Biochemist: The target is a Pseudomonadaceae protein containing a helix-hairpin-helix DNA-binding motif class 1 domain. Its sequence is: MRFIWIVTLLVLLSPWASACETDRGSAAKVISSLEQASLNINVADVTALQRLRGIGAVKAQAIVEHRQTHGAFASVDELLEVKGIGKALLQRNRTLLTVD

The starting binder is an antibody Fv, numbered sequentially along each chain: VH: QVQLVQSGAEVKKPGASVKVSCKASGYTFTRYGIHWVRQAPGQGLEWMGYIFTRMGTASYHQNFKDRVTMTRDTSISTAYMELSRLRSDDTAVYYCARVLQSKPGVRGFGIWGQGTTVTVSS VL: DIVMSQSPSSLSASVGDRVTITCKSSQSLLASYAGRNYLAWYQQKPGKSPKLLIYWASSLASGVPDRFSGSGSGTDFTLTISSLQPEDFATYYCQQSSGYWTFGQGTKLEIK

Here is the predicted structure of the unmutated complex.
């Protein structure tokens, strides 16, 4: 009885191993999509925010200061209230941003 | 529960300085700035400035910028407001405050300290 | 600074009355891209800290009774108490957060 259960568990894990290979490809794709798809401006630190196009240390710090003092951004468009961030800069990065 | 607890009442003479403390608990101190607001007896609320708790930098209202210093100590989750060259019209209750946490984009001060009475008299 | 003007400076009312308090800003508080007015209302009782009642001009803060409501947009805003209760006698402040923070001068609501 105990040994049959152990063998049954190993057999169940074999399909999981094949799913892990498929999931590894899917997981890599999902991880890559998450890394490329969006940056949450309500949690990203100054270093992460500097990965955005046209966002250096000064603008990144201004983003973090704004959300601390005014509360979390309700939309990515609220970045227009941050000093040094205009429509062109926001549009350049829009697809990379979320307030999630 | 989120709390801001301030230091006790102070009596000062004109020309002195006062330093009020505001101890935060129940949240990550460096995730929210601390605002300072004062209220003279029988008067309205006056925003003085804020401290950016993560970096320790501050922004001051023009009326106070040459007399006020806002600092913090992250190791004890405490913000400070120091007002120098006190005048009798600085007699007020001094509050620390923080934005409400419950929804993104809310800018209202949902969390307040209990206030610190500062009396400036001869 | 964006100047906030409240009206009236004080008023007397009885329990059960409908009360309105107005607030006018020197500049629009409407964030047009978000459709959101950065205007808050606070209640303050003597010896106590202010309590946030309303944010975004019309959204009730958690735990605030629904007899309180806010309305208005741009530069003109109203706080309404639909049926005044004994605990509502206090001073009320509007506040803008579009450019720094500015409070109205307050409206003292007294029992008649």
């Amino acid at each position: 009885m105990r040994f049959i259960w152990i063998v049954t568990l190993l057999v169940l894990l074999s399909p999981w191993a094949s799913a892990c290979e498929t999931d590894r490809g899917s997981a890599a794709k999902v991880i890559s999509s998450l890394e490329q798809a969006s940056l949450n401006i309500n949690v990203a630190d100054v270093t992460a925010l500097q990965r955005l196009r046209g966002i250096g240390a000064v603008k990144a710090q201004a983003i973090v200061e704004h959300r601390q003092t005014h509360g979390a951004f309700a939309s990515v468009d609220e970045l227009l209230e941050v000093k040094g961030i205009g429509k062109a800069l926001l549009q350049r990065n829009r697809t990379l941003l979320t307030v999630d | 529960q989120v709390q801001l607890v301030q230091s006790g009442a102070e009596v000062k003479k004109p020309g002195a300085s006062v330093k009020v403390s505001c101890k935060a608990s129940g949240y990550t101190f460096t995730r929210y700035g601390i605002h300072w607001v004062r209220q003279a007896p029988g008067q309205g609320l006056e925003w003085m400035g804020y401290i950016f708790t993560r970096m320790g930098t501050a922004s001051y209202h023009q009326n106070f910028k040459d007399r006020v210093t806002m600092t913090r100590d992250t190791s004890i989750s405490t913000a400070y407001m120091e007002l120098s060259r006190l005048r009798s019209d600085d007699t007020a209750v001094y509050y620390c405050a923080r934005v409400l946490q419950s929804k993104p984009g809310v800018r209202g001060f949902g969390i307040w300290g209990q206030g610190t009475t500062v009396t400036v008299s001869s | 600074d964006i100047v906030m003007s409240q009206s009236p400076s004080s008023l007397s009312a009885s329990v059960g009355d409908r009360v309105t308090i107005t607030c006018k800003s020197s500049q629009s508080l409407l964030a047009s891209y978000a459709g959101r007015n950065y205007l808050a209302w606070y209640q303050q009782k003597p010896g106590k800290s202010p309590k946030l009642l309303i944010y975004w001009a019309s959204s009730l803060a958690s735990g605030v009774p629904d007899r309180f409501s806010g309305s208005g947009s741009g530069t003109d805003f109203t706080l309404t108490i639909s049926s005044l209760q004994p605990e509502d006698f206090a001073t009320y402040y509007c506040q803008q957060s579009s450019g720094y923070w500015t409070f109205g001068q307050g409206t003292k609501l007294e029992i008649k």

Where does it sit?

Structural biologist: On two helical stretches of the target, Gln61 to His70 and Asp77 to Glu81, and the loop between them. The structures, and every verdict on binding, are computed rather than measured.

Biochemist: Would heavy-chain arginine 107 to lysine help or hurt the interaction?

Structural biologist: It is predicted to help, and this design becomes the running best. Arginine rests against target His70 and pairs with Glu81. Lysine pairs with Glu78 instead, touches Gly71 and hydrogen-bonds to the backbones of Gly71 and Ala72. Its compact charged tip seems better suited to this loop.

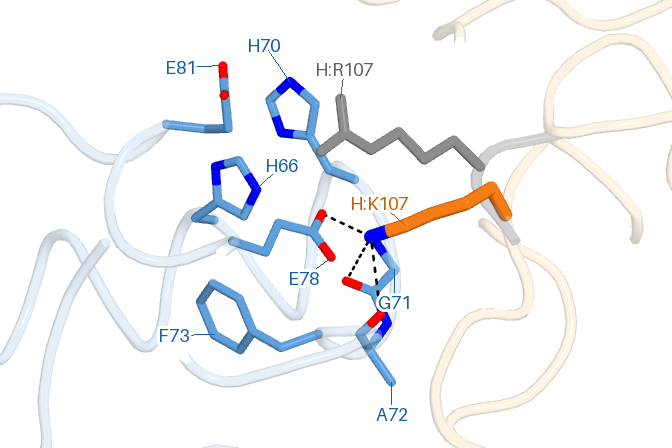
Heavy-chain arginine 107 (gray) to lysine (orange), with target residues including Gly71, Ala72, Glu78 and Glu81 in blue. Each close-up shows one of several predicted models, with close polar atoms joined by dashes; a bond that most other predictions lack is treated as absent in the text.

Biochemist: Which way does heavy-chain tyrosine 50 to glutamate shift affinity?

Structural biologist: Sharply downward, by prediction. Tyrosine lies against target Glu65 and Thr69 and hydrogen-bonds to Glu65. The mutant has no reliable placement, plausibly because it loses a ring and brings two negative charges together.

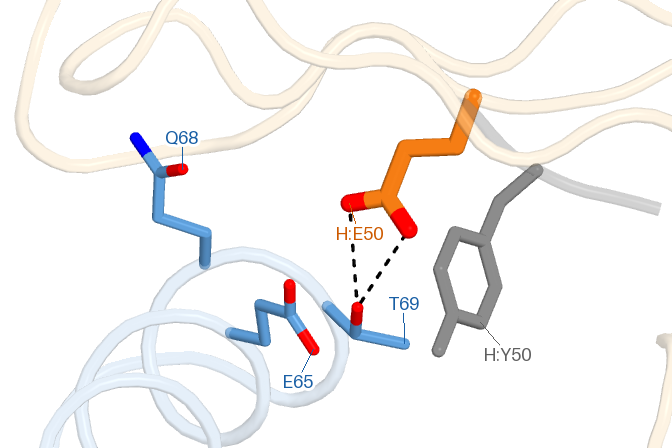
Heavy-chain tyrosine 50 to glutamate, with target Glu65, Gln68 and Thr69.

Biochemist: Any binding penalty from light-chain tryptophan 101 to histidine?

Structural biologist: Yes, a large predicted penalty. Tryptophan covers target Thr69 and His70, whereas with histidine the arrangement of the complex is uncertain. The smaller ring may offer too little surface.

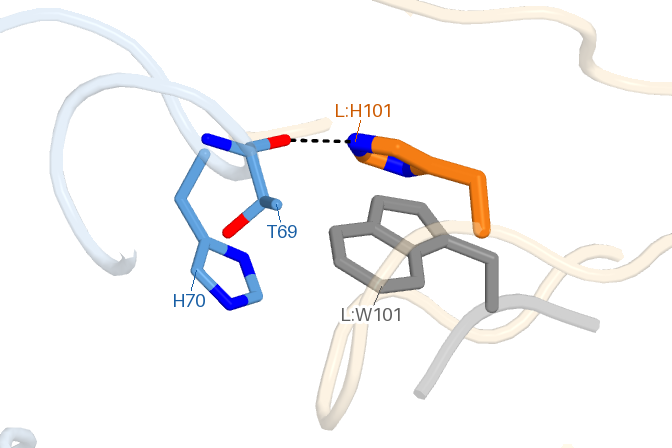
Light-chain tryptophan 101 to histidine, with target Thr69 and His70.

Biochemist: Does light-chain tryptophan 101 to threonine do anything to binding?

Structural biologist: Yes, it greatly weakens modelled binding. Again no dependable complex emerges. A short, branched side chain probably cannot span target Thr69 and His70 as the indole does.

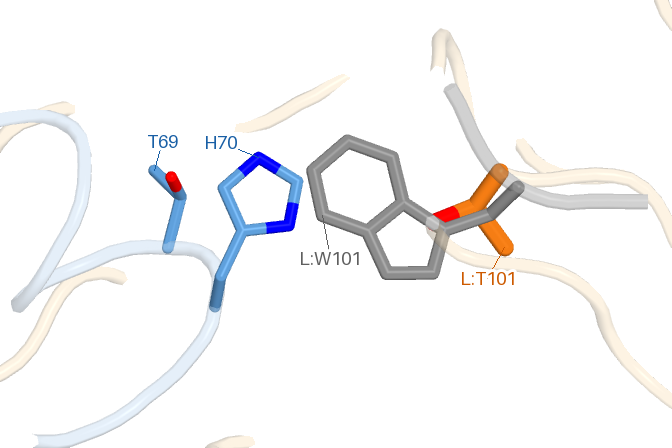
Light-chain tryptophan 101 to threonine, with target Thr69 and His70.

Biochemist: Would heavy-chain leucine 100 to serine help or hurt?

Structural biologist: Help, the prediction says, so serine joins Lys107 in the running best. Neither leucine nor serine touches the target consistently, so the contacts don't explain the gain.

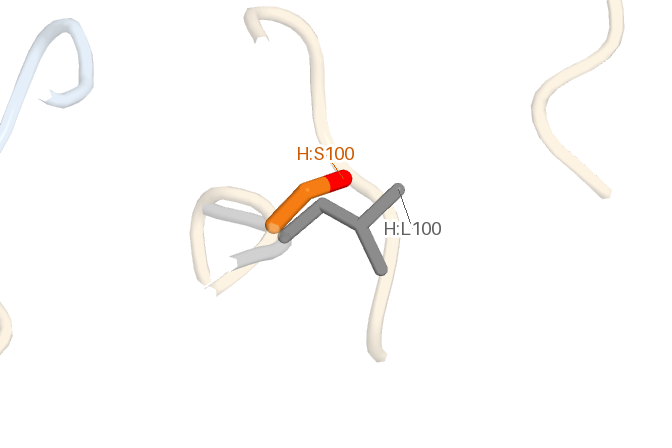
Heavy-chain leucine 100 to serine, with no target residue near enough to draw.

Biochemist: Where does heavy-chain phenylalanine 52 to asparagine move affinity?

Structural biologist: Predicted affinity drops steeply. Phenylalanine spreads over target Gln61, Val64 and Glu65; asparagine hydrogen-bonds to Glu65 and leans on Gln68. Backbone hydrogen bonds to Gln68 appear nearby, while contacts with Gly71, Asp77 and Glu81 are lost elsewhere. The added polar bonds apparently cannot replace broad packing on this helix.

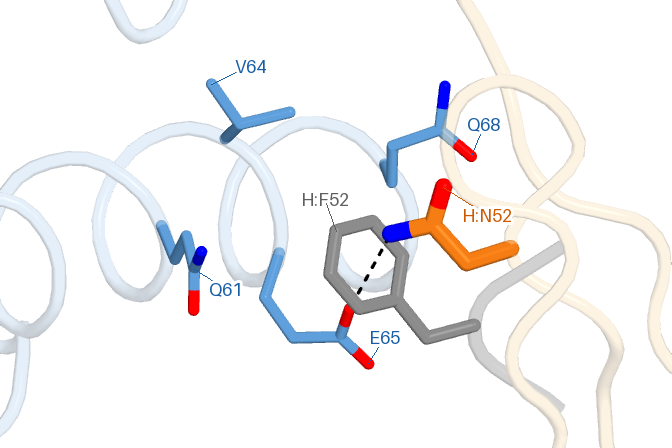
Heavy-chain phenylalanine 52 to asparagine, with target Gln61, Val64, Glu65 and Gln68.

Biochemist: Any penalty from light-chain tyrosine 33 to arginine?

Structural biologist: Yes, a severe one is expected. Tyrosine lies along target Asp77, Glu78 and Glu81, hydrogen-bonding to Glu78. Arginine instead contacts Leu80 and bonds to its backbone, forming no salt bridge despite the nearby acids. Light-chain Tyr38 gains a bond to target Glu78, but light-chain Ser32 loses one to Glu81. Positive charge seems a poor substitute for tyrosine's fit.

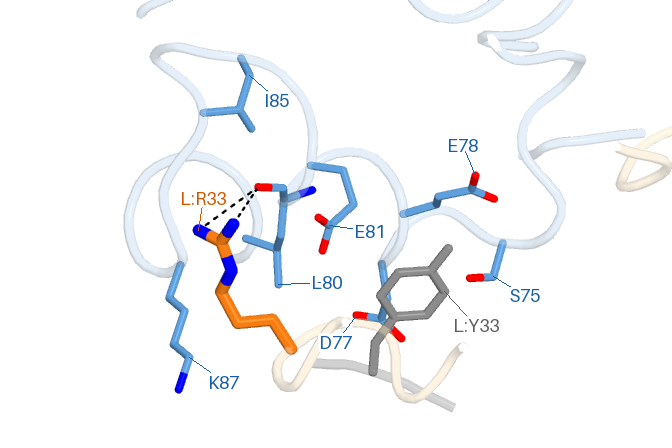
Light-chain tyrosine 33 to arginine, with target Asp77, Glu78, Leu80 and Glu81.

Biochemist: Does heavy-chain arginine 54 to serine affect binding at all?

Structural biologist: Yes, it weakens predicted binding. Arginine grazes target Val46, Val64 and Gln68, while serine only just reaches Gln68. Those faint contacts may add up, though they are a thin explanation.

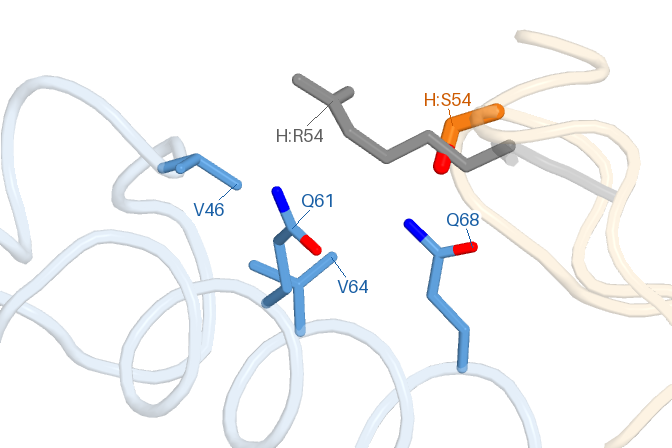
Heavy-chain arginine 54 to serine, with target Val46, Gln61, Val64 and Gln68.

Biochemist: Would light-chain serine 97 to glutamate help or hurt?

Structural biologist: It is computed to hurt badly. Both residues merely brush target His70, but heavy-chain Lys107 loses its packing against target Gly71, and light-chain Tyr33 its bond to target Glu78. A larger, charged side chain may unsettle its neighbours.

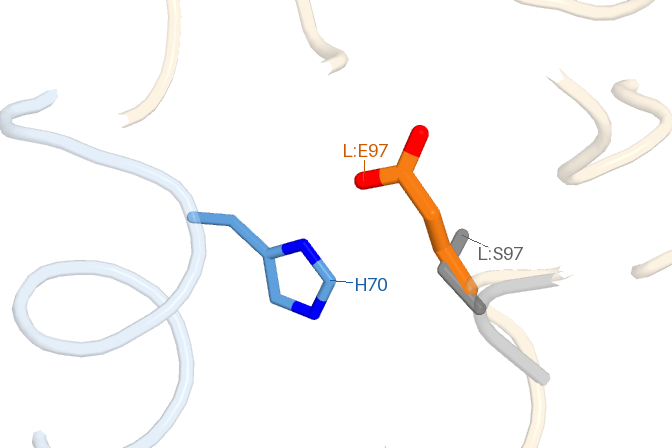
Light-chain serine 97 to glutamate near target His70, with the old binder overlaid on the new pose.

Biochemist: Take heavy-chain histidine 35 to leucine, with light-chain tyrosine 33 to histidine and arginine 36 to tryptophan. Which way does affinity go?

Structural biologist: Far downward, in the prediction. Heavy-chain His35 touches target Thr69 and hydrogen-bonds to its backbone; leucine makes no lasting contact. Light-chain His33 moves toward target Leu80, and light-chain Trp36 meets Glu78 where arginine skims Ala74. Heavy-chain Tyr50 also lets go of target Glu65. No single mutation can be blamed.

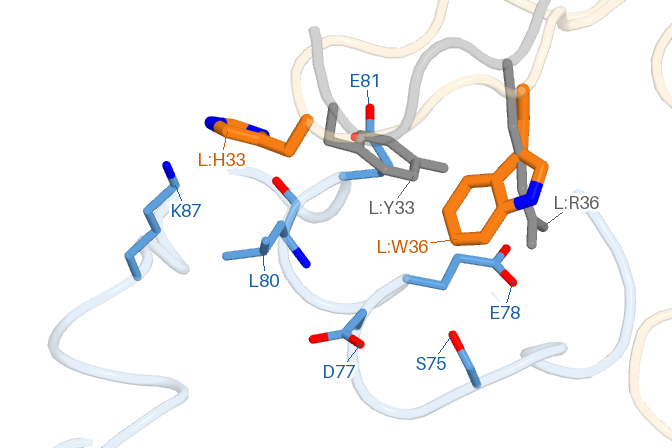
Light-chain tyrosine 33 to histidine and arginine 36 to tryptophan near target Glu78, Leu80 and Glu81, with the old binder overlaid on the new pose.

Biochemist: Any penalty from heavy-chain arginine 31 to histidine and proline 104 to aspartate, plus light-chain tyrosine 33 to lysine?

Structural biologist: Yes, a large computed one. Heavy-chain residue 31 grazes target Gln68 either way, while aspartate loses proline's glancing contacts, including target Ala72 and Phe73. Lysine trades tyrosine's acidic patch for target Leu80. That echoes arginine at the same position, though these three effects can't be separated.

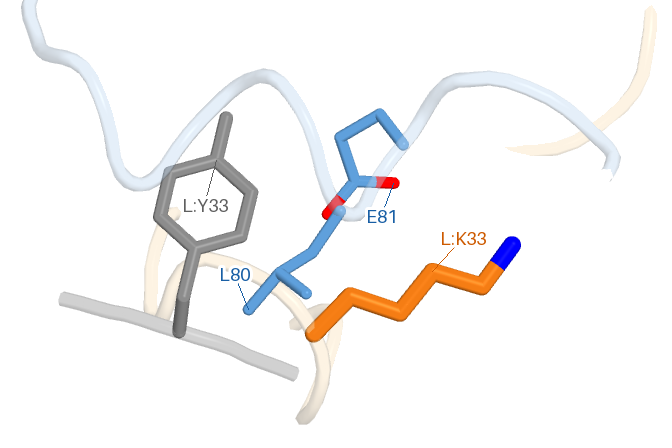
Light-chain tyrosine 33 to lysine near target Leu80 and Glu81, with the old binder overlaid on the new pose.

Biochemist: Does binding change with heavy-chain phenylalanine 52 to asparagine, plus light-chain tyrosine 33 to tryptophan and arginine 36 to asparagine?

Structural biologist: Yes, it is predicted to weaken. Heavy-chain Asn52 again gives up target Gln61 and Val64. Light-chain Trp33 leaves the acidic patch for target Leu80, and light-chain Asn36 hydrogen-bonds to target Glu81. The loss is smaller than with Asn52 alone, so the light-chain pair appears to compensate partly.

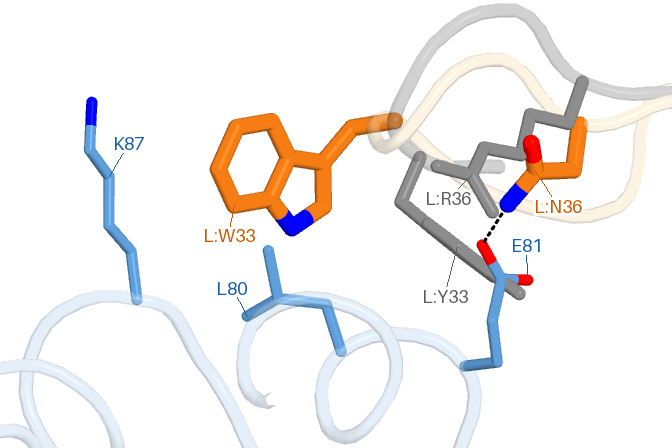
Light-chain tyrosine 33 to tryptophan and arginine 36 to asparagine near target Leu80, Glu81 and Lys87, with the old binder overlaid on the new pose.

Biochemist: Would light-chain tyrosine 38 to arginine help or hurt?

Structural biologist: Hurt, as modelled. Both sit against target Glu81, and arginine adds a salt bridge, so the contacts alone don't account for it. Perhaps the ion pair fails to repay the cost of shedding water.

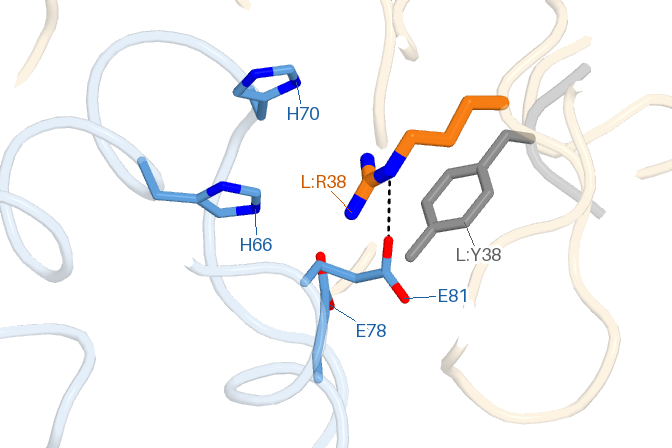
Light-chain tyrosine 38 to arginine, with target His66, His70, Glu78 and Glu81.

Biochemist: Predict the affinity shift for heavy-chain valine 99 to arginine, with light-chain tyrosine 38 to arginine and tryptophan 101 to isoleucine.

Structural biologist: A steep fall is expected. The original residues press against target Thr69, His70, Gly71 and Glu81, and the mutant cannot be placed with confidence. Losing tryptophan could suffice, given its other replacements, but this design doesn't isolate that.

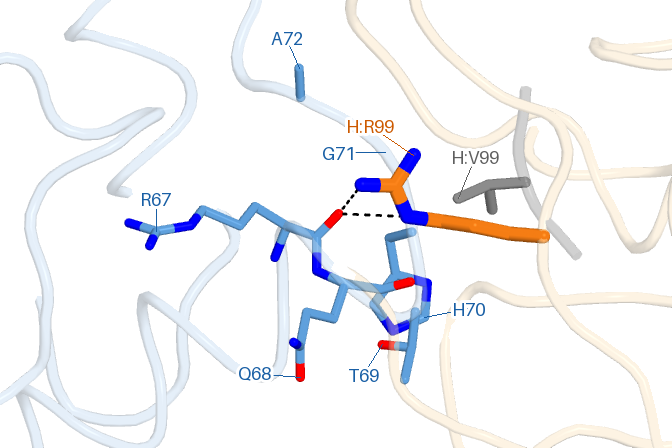
Heavy-chain valine 99 to arginine, with target Arg67 through Ala72.

Biochemist: Any penalty from light-chain tryptophan 101 to arginine?

Structural biologist: Yes, a major one in the prediction. Tryptophan's packing on target Thr69 and His70 gives way to an uncertain complex. Arginine is long, so this spot seems to need a broad aromatic face more than reach.

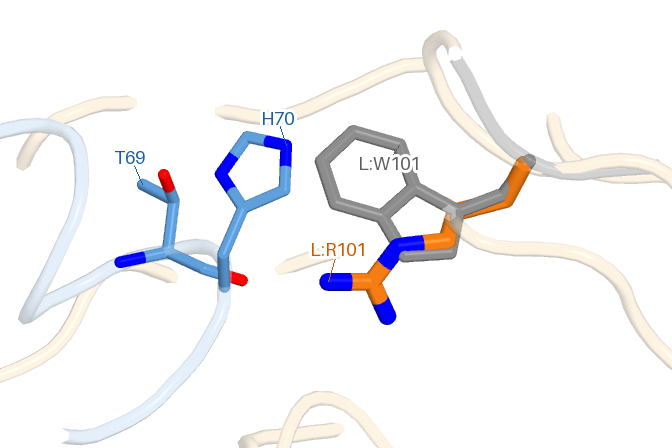
Light-chain tryptophan 101 to arginine near target Thr69 and His70, with the variant overlaid on the earlier pose.

Biochemist: Do heavy-chain arginine 31 to isoleucine, glycine 33 to alanine and phenylalanine 52 to tryptophan together do anything to binding?

Structural biologist: Yes, they strengthen predicted binding, and all three enter the running best. Isoleucine, like arginine, only brushes target Gln68. Alanine keeps glycine's backbone bond to Gln68 and adds contact with Thr69. Tryptophan still covers Gln61, Val64 and Glu65, and adds a hydrogen bond to Gln68. Building on existing contacts plausibly helps, but the credit belongs to the set.

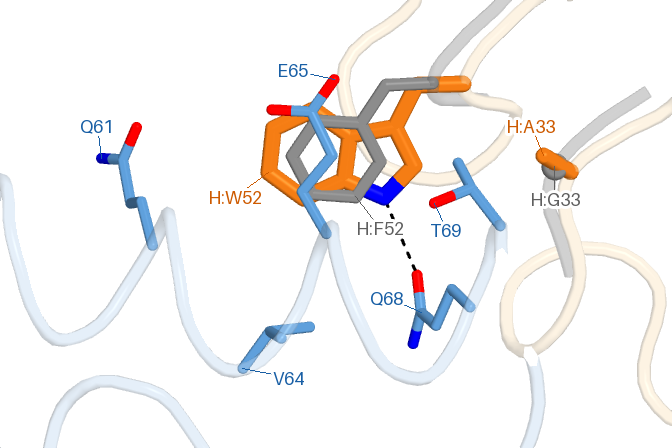
Heavy-chain phenylalanine 52 to tryptophan and glycine 33 to alanine, with target Gln61, Val64, Glu65, Gln68 and Thr69.

Biochemist: Would heavy-chain tryptophan 52 to tyrosine help or hurt?

Structural biologist: It is predicted to hurt, so tryptophan stays. Tyrosine keeps target Glu65 but loses Gln61, Val64 and the bond to Gln68. New backbone bonds elsewhere, to Gln68 and His70, apparently don't compensate. Being aromatic seems insufficient unless the ring spans the helix face.

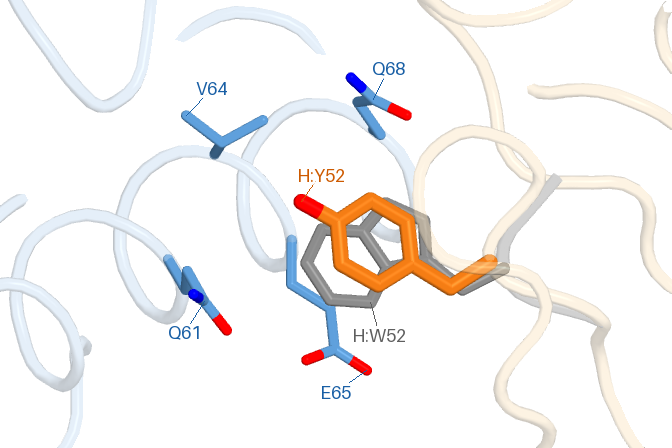
Heavy-chain tryptophan 52 to tyrosine, with target Gln61, Val64, Glu65 and Gln68.

Biochemist: Which design ranks best overall?

Structural biologist: The one carrying heavy-chain arginine 31 to isoleucine, glycine 33 to alanine, phenylalanine 52 to tryptophan, leucine 100 to serine and arginine 107 to lysine. It ranks far above the start, with a confidently predicted interface: VH: QVQLVQSGAEVKKPGASVKVSCKASGYTFTIYAIHWVRQAPGQGLEWMGYIWTRMGTASYHQNFKDRVTMTRDTSISTAYMELSRLRSDDTAVYYCARVSQSKPGVKGFGIWGQGTTVTVSS VL: DIVMSQSPSSLSASVGDRVTITCKSSQSLLASYAGRNYLAWYQQKPGKSPKLLIYWASSLASGVPDRFSGSGSGTDFTLTISSLQPEDFATYYCQQSSGYWTFGQGTKLEIK

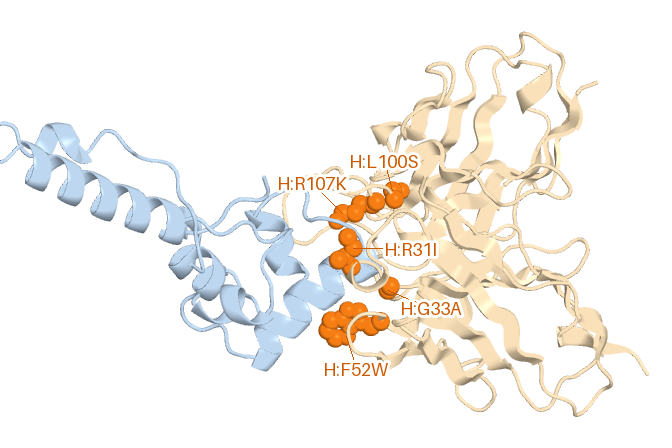
The whole final complex, with the target pale blue, the binder pale orange and side chains differing from the start as orange spheres.

Biochemist: So what does this target want from a binder?

Structural biologist: The predictions favor broad aromatic faces on its helices: heavy-chain Trp52 across target Gln61, Val64 and Glu65, heavy-chain Tyr50 at Glu65 and Thr69, and light-chain Trp101 over Thr69 and His70. They also favor hydrogen bonds to the target backbone from Gln68 to Ala72, supplied by heavy-chain Ala33, His35, Gly105 and Lys107, with compact Val99 packed alongside. Heavy-chain Ser100 is preferred without an evident contact.

At the target's acidic patch, they favor heavy-chain lysine at 107 pairing with Glu78, and light-chain tyrosines at 33 and 38. They argue against swapping those tyrosines for positive charges, putting glutamate at heavy-chain 50 or light-chain 97, shortening heavy-chain Arg54 to serine, replacing light-chain Trp101, or trading broad packing for extra hydrogen bonds.